# Reshaping a nanobody against plastocyanin

The target is plastocyanin from an unclassified Candidatus Nitrotoga.

Target sequence: MGLAAISMTVSAAPNEASGEYHATRKPITVTIDAFQFQPDKIRIKRGQSVIFINKDEVPHTVTPDKNAHFVPSGIIKGGEQHEVLFDSAGVQNYSCDFHPSMRGRVIVK

Starting nanobody, numbered sequentially along the chain: DVQLQASGGGSVQAGGSLRLSCVASQNVSSFAAIGWYRQVPGSQRERVALIVDRYIEYAGSVEGRFTISRDNAKNSIYLQMNNLKPEDSAVYYCRARDRKDYWGQGTQVTVSS

Here is the predicted structure of the unmutated complex.
Amino acid sequence: MGLAAISMTVSAAPNEASGEYHATRKPITVTIDAFQFQPDKIRIKRGQSVIFINKDEVPHTVTPDKNAHFVPSGIIKGGEQHEVLFDSAGVQNYSCDFHPSMRGRVIVK
Amino acid sequence: DVQLQASGGGSVQAGGSLRLSCVASQNVSSFAAIGWYRQVPGSQRERVALIVDRYIEYAGSVEGRFTISRDNAKNSIYLQMNNLKPEDSAVYYCRARDRKDYWGQGTQVTVSS
């Protein structure tokens, strides 16, 4: 933990270069409104999470489709939000359990 | 176009019961969400009860007293209101949603003490 010696950079530099480099990016969000995921297709890096913000007054879910690998959100009540971690590479298709025609896609690199 | 016709309102003493009905011009199972809302003059409409697929939700103020249901064969949505209180007095509207938003014309409920 030789932080002080190295880190005057502070301290925190370390953390790793990749840590610093991602700190400049805005959080990734998807809005749920009018029975749609908006945007319904996004690209992220492995290990990033996405905040799903439900602006509908009715509940929805973010549920992995057959070939997707991530922990489902569960029920996101109207006006609430939920963070979903996408840690598996590849195309992660998802849908709402209540409304199967509501679909989205996260492309994880 | 979808038409929703609400009925069943009226006057009742506190502690009484009423059953509201809402008949849709098409199959109620085709909507992504159906529910009942109420509005007192000067206030925003508030959701009272909601059905989304098998999920049912009630406002905390009516939970345990009101029951929403549907009858697909009759294209109808119901709200059974038991143990009514004066604060339940309002115009009650049924609502159905898909990509469009459909409202019934409302039915007045008045609860006297």

All structures and binding outcomes here are computed predictions, with no experiment behind them.

## L50→A

Problem: Plainly put, does L50→A in the binder's CDR2 loop help or harm predicted binding?

Solution: It harms it. Alanine removes most of a hydrophobic side chain, but neither design docks convincingly, so contacts cannot explain the drop. The starting design remains the template, the best so far and the base for each new variant.

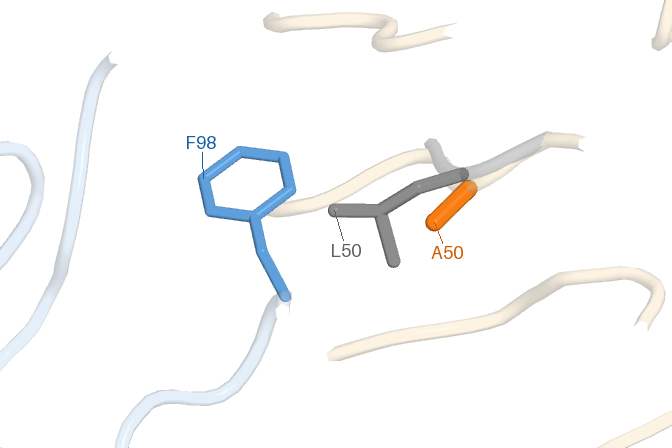
L50→A near target F98, with the old binder laid onto the new pose; the old side chain is gray, the new one orange and target residues blue. Here and below, any dashes link polar atoms that lie close in one sampled model; only those that persist from model to model count as bonds in the text.

## D53→S

Problem: Could D53→S in CDR2 boost affinity?

Solution: Yes, predicted binding improves. The binder now finds a defined position, with S53 against target F98. A small, neutral side chain probably suits this aromatic ring better than a charged aspartate does. This variant becomes the template.

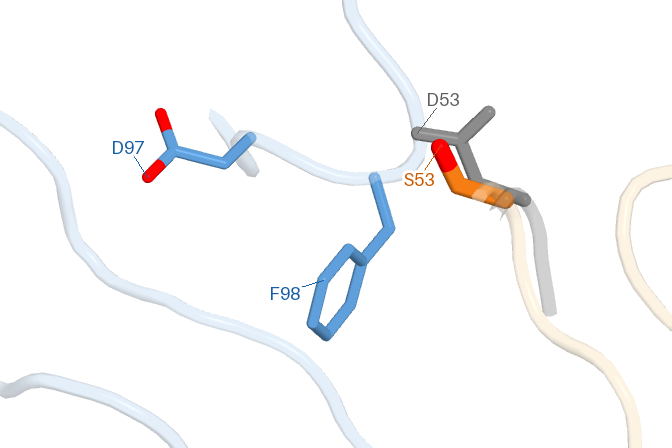
D53→S with target D97 and F98.

## R99→G

Problem: Is predicted binding lower or higher after R99→G in CDR3?

Solution: Much lower. Binder R99 rests against target Q36, and with glycine the model cannot place the binder reliably. Glycine removes that side chain and may also loosen the loop. R99 stays.

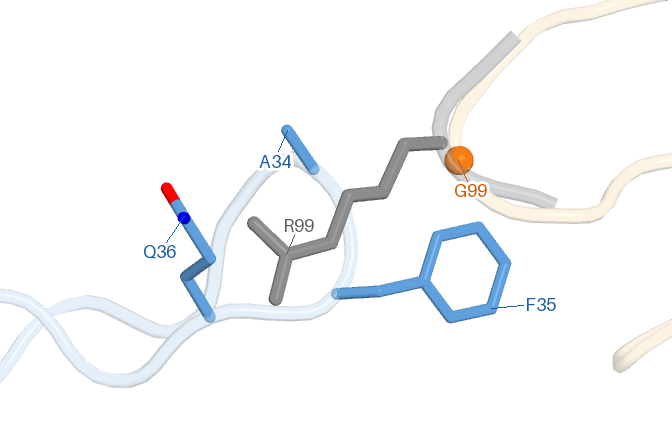
R99→G laid onto the earlier pose, with target A34, F35 and Q36.

## A32→Q

Problem: Can a variant with A32→Q in CDR1 out-bind the template?

Solution: No, the prediction is about a tie. Binder A32 touches target F35 and makes a backbone hydrogen bond to target H99. Glutamine keeps both and adds packing against H99, without clear benefit. The template keeps alanine.

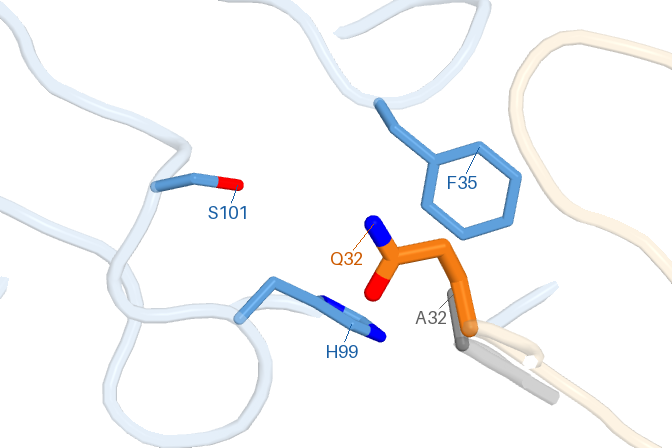
A32→Q with target F35, H99 and S101.

## V52→Q + R95→K + R97→M

Problem: Does V52→Q + R95→K + R97→M, spanning CDR2 and CDR3, help or harm?

Solution: It helps predicted binding greatly. Binder Q52 keeps valine's contacts with target V58, P59 and F98, and adds hydrogen bonds to the P59 backbone and H99. Binder K95 preserves arginine's salt bridge to target E57. Binder M97 lies against target F35, E57 and V58, where arginine reaches only F35.

Elsewhere, binder L50 gains contact with target P59, while binder D101 comes near the like-charged target E57. The new hydrogen bonds and broader packing plausibly outweigh that repulsion, though no single replacement can take the credit. All three enter the template.

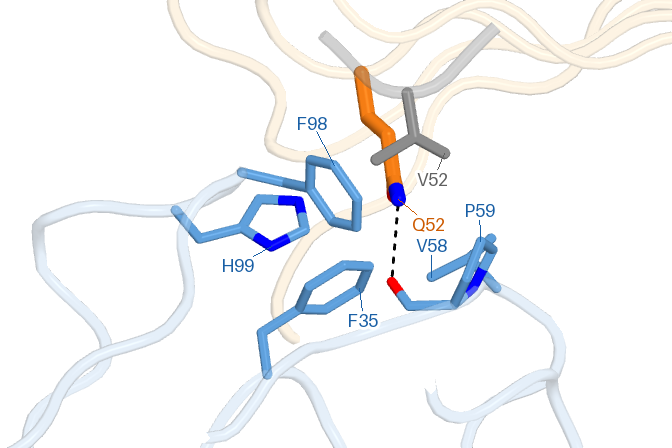
V52→Q with target F35, V58, P59, F98 and H99.

## A32→Q, revisited

Problem: Could A32→Q boost affinity on this template?

Solution: Yes, predicted binding now rises. As before, glutamine retains the target F35 contact and the backbone hydrogen bond to H99, and adds packing on H99. These contacts don't explain the different outcome, but a replacement's value can depend on the surrounding sequence. Q32 is carried forward.

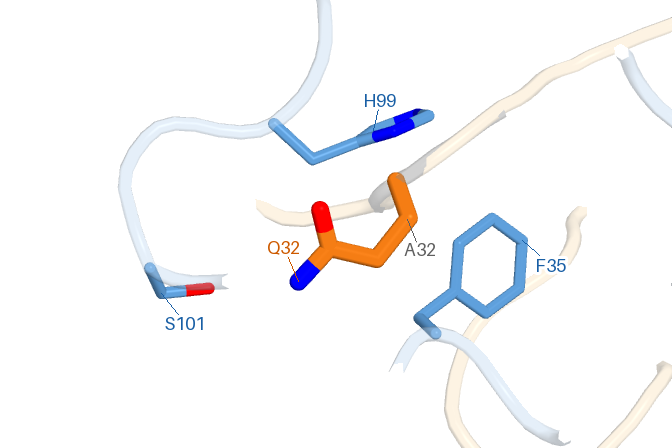
A32→Q beside target F35, H99 and S101.

## A33→G

Problem: Is predicted binding lower or higher after A33→G in CDR1?

Solution: Lower. Binder A33 sits against target F35, whereas glycine makes no lasting contact. Binder R99 also loses target Q36, although framework Y37 gains packing on target E57. Even one methyl group seems useful for filling space or steadying the loop. A33 stays.

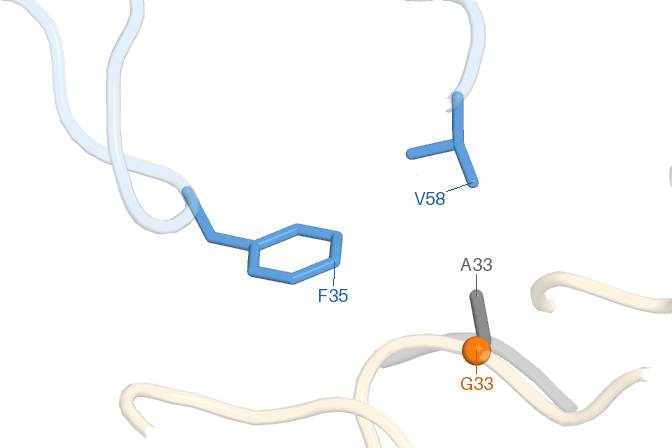
A33→G with target F35 and V58.

## Q32→I

Problem: Can a variant with Q32→I in CDR1 out-bind the template?

Solution: No, it is predicted to fall far short. Binder Q32 engages target F35 and H99, while the isoleucine variant has no dependable binding mode. Since alanine is tolerated here, lost polarity is an unlikely sole cause; isoleucine's branching near the backbone may crowd the site. Q32 stays.

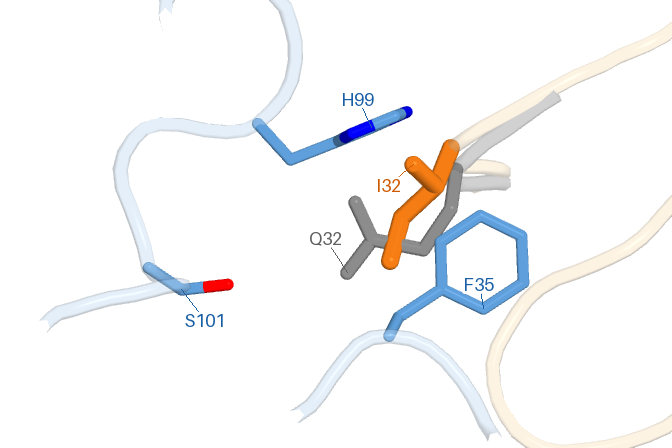
Q32→I laid onto the earlier pose, with target F35, H99 and S101.

## Q52→L

Problem: Does Q52→L in CDR2 help or harm?

Solution: It harms predicted binding severely, and docking becomes uncertain. Leucine cannot reproduce glutamine's hydrogen bonds to the target's P59 backbone and H99. Earlier designs with valine dock without those bonds, so leucine's shape probably contributes too. Q52 stays.

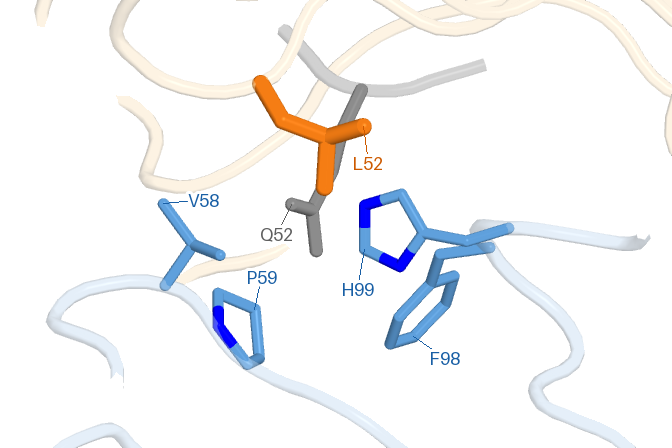
Q52→L with target V58, P59, F98 and H99.

## E57→R + D98→F + R99→Q

Problem: Could E57→R + D98→F + R99→Q, in the binder's CDR2 and CDR3, boost affinity?

Solution: No, expected binding drops sharply, with no convincing complex. In the template, binder E57 only grazes target P59 and binder D98 only brushes target F35, while binder R99 leans on target Q36. Losing that arginine may matter, as R99→G suggests, but so may the charge reversal or the bulky phenylalanine. None is kept.

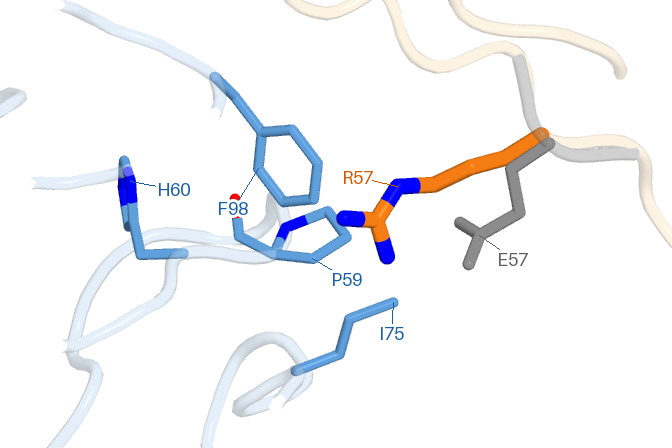
Binder E57→R laid onto the earlier pose, with target P59, H60, I75 and F98.

## Q52→E + E57→L + D98→L

Problem: Is predicted binding lower or higher after the binder replacements Q52→E + E57→L + D98→L?

Solution: Much lower, with no settled placement. Glutamate has glutamine's shape but lacks the amide that can donate a hydrogen bond to the target's P59 backbone. It would also put charge beside hydrophobic target V58 and F98. That is a plausible cause, though the two leucines at the interface's edge may contribute. The template stands.

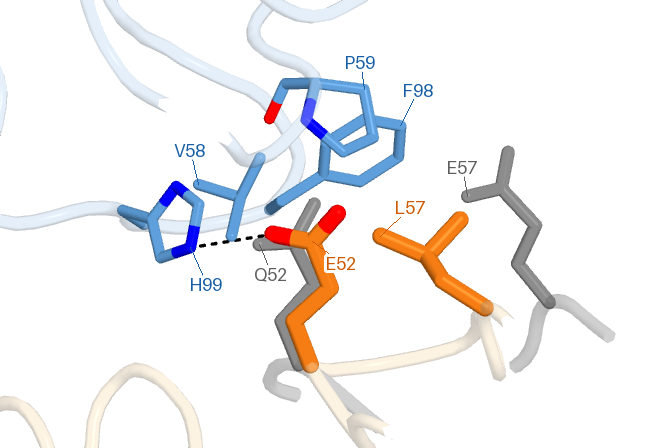
Binder Q52→E + E57→L with target V58, P59, F98 and H99.

## Q52→T + S53→F + Y55→L

Problem: Can the CDR2 variant Q52→T + S53→F + Y55→L out-bind the template?

Solution: No, its modelled binding falls far short. Binder T52 touches only target H99, losing both hydrogen bonds and the packing on V58, P59 and F98. Binder F53 meets target P100 instead of F98. Binder L55 keeps target P59 and F98 but misses I75, which tyrosine reaches, and binder L50 loses target P59. Together, the replacements appear to loosen the loop's fit, and none is kept.

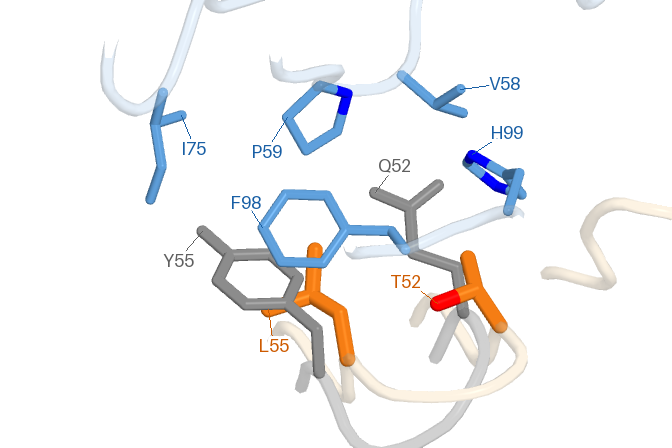
Q52→T + Y55→L with target V58, P59, I75, F98 and H99.

## L50→V + K95→Y + R99→N

Problem: Could L50→V + K95→Y + R99→N, across CDR2 and CDR3, boost affinity?

Solution: No, predicted binding falls steeply and the binder's position becomes unclear. The variant shortens the side chain covering target V58 and P59, removes a positive charge paired with target E57, and shortens the residue reaching target Q36. Any of these could hurt. The template is unchanged.

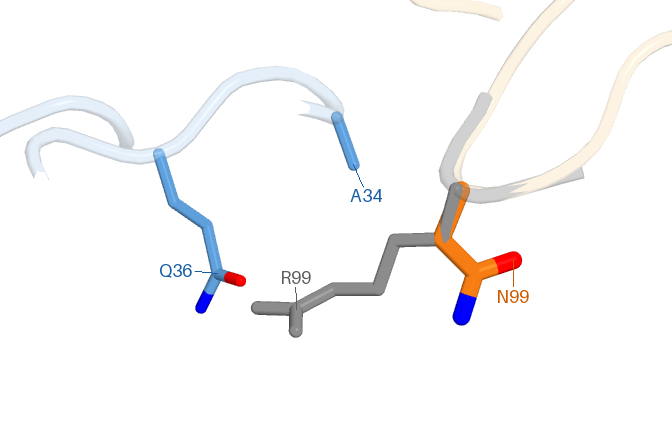
R99→N laid onto the earlier pose, with target A34 and Q36.

## M97→F

Problem: Is predicted binding lower or higher after M97→F in CDR3?

Solution: Lower. Phenylalanine touches target F35, E57 and V58 just as methionine does, but binder A33 loses target F35 and binder R99 loses target Q36. The rigid ring may displace neighbours that flexible methionine accommodates. M97 stays.

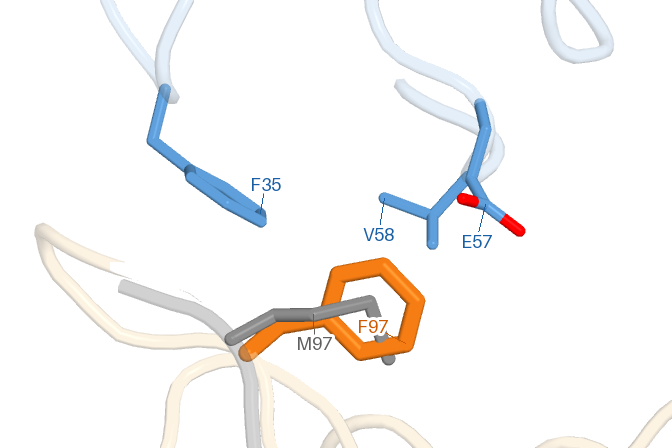
M97→F with target F35, E57 and V58.

## Q32→L + Q52→Y + S53→E

Problem: Can Q32→L + Q52→Y + S53→E, a variant of CDR1 and CDR2, out-bind the template?

Solution: No, it is predicted to trail badly, with no reliable docking. It replaces both glutamines that contact target H99, and tyrosine may be too large to fit at position 52. Glutamate also returns negative charge to binder position 53, beside target F98, echoing the starting aspartate. The effects cannot be separated, and none of the replacements is kept.

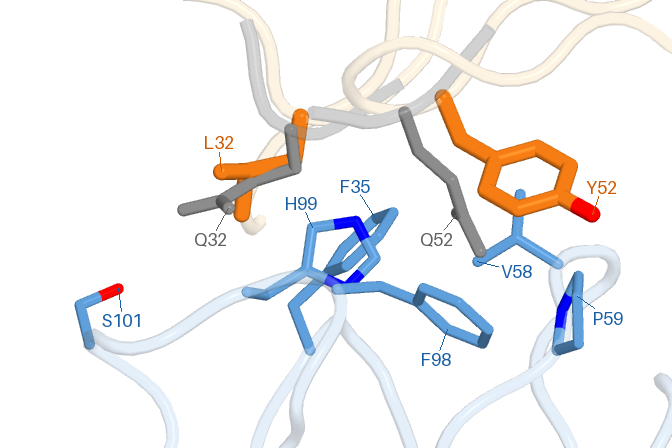
Q52→Y + Q32→L with target F35, V58, P59, F98, H99 and S101.

## K95→I

Problem: Does K95→I in CDR3 help or harm?

Solution: It harms predicted binding greatly, leaving no credible complex. Binder K95 forms a salt bridge with target E57. Isoleucine has no charge to offer, and probably makes a poor neighbour for that carboxylate. K95 stays.

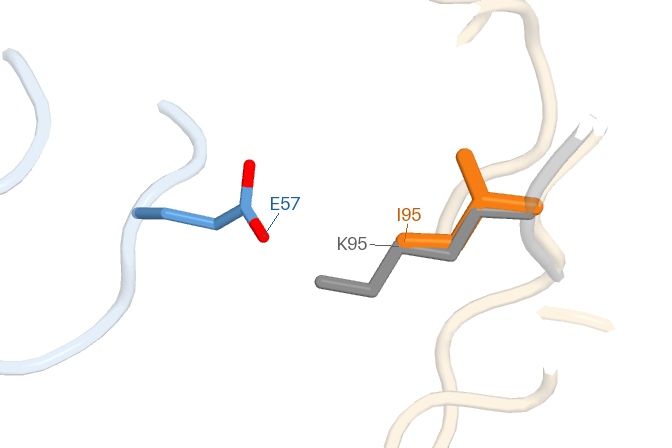
K95→I laid onto the earlier pose, with target E57.

## K95→N

Problem: Could K95→N at the same CDR3 position boost affinity?

Solution: No, predicted binding again drops sharply, and the binder has no clear placement. Asparagine is polar but short and neutral, so it cannot replace the salt bridge to target E57. The position seems to need the reach and positive charge that lysine and arginine share. K95 stays.

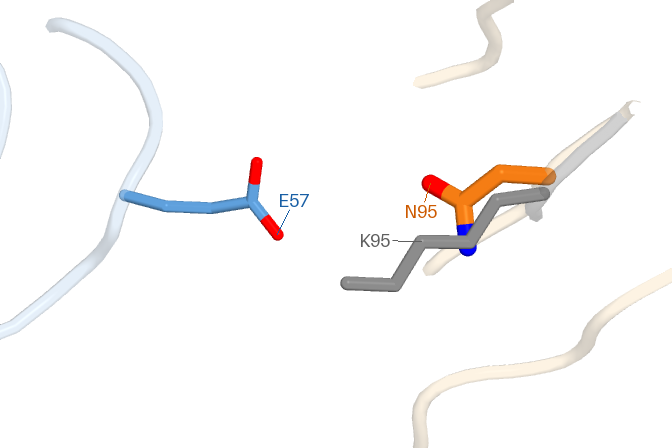
K95→N laid onto the earlier pose, with target E57.

## The resulting design

The best design carries A32→Q + V52→Q + D53→S + R95→K + R97→M. It is predicted to bind far better than the start, although confidence in its interface is only moderate.

Final sequence: DVQLQASGGGSVQAGGSLRLSCVASQNVSSFQAIGWYRQVPGSQRERVALIQSRYIEYAGSVEGRFTISRDNAKNSIYLQMNNLKPEDSAVYYCKAMDRKDYWGQGTQVTVSS

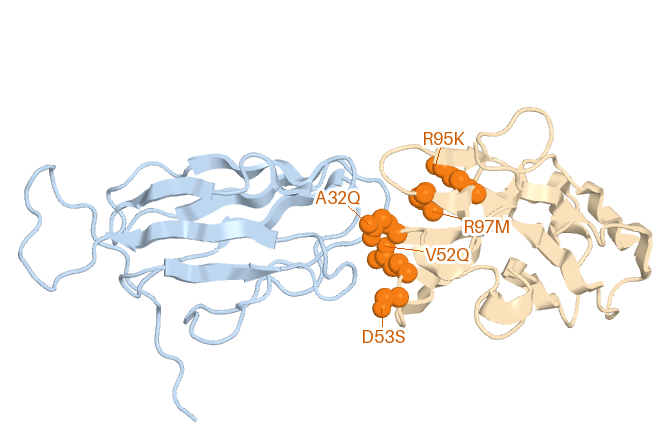
The whole final complex, with the target pale blue, the binder pale orange and side chains that differ from the start as orange spheres.

## What this target wants from a binder

At the target patch formed by V58, P59, I75, F98 and H99, the predictions favor hydrophobic packing combined with well-placed hydrogen bonds. Binder Q52 supplies both, supported by hydrophobic L50, small neutral S53 and aromatic Y55.

Around target F35, they favor binder Q32, compact A33 and flexible M97, with the long R99 reaching target Q36. Target E57 is best served by a positive side chain at binder position 95, alongside a salt bridge from framework R47 and a hydrogen bond from Y37.

On the binder, the predictions argue against neutral residues at 95, glycine at 33 or 99, isoleucine at 32, leucine at 52, alanine at 50 and phenylalanine at 97. Negative charge at 53 also looks unfavorable, as it may be at 52, although that evidence comes only from a combined variant.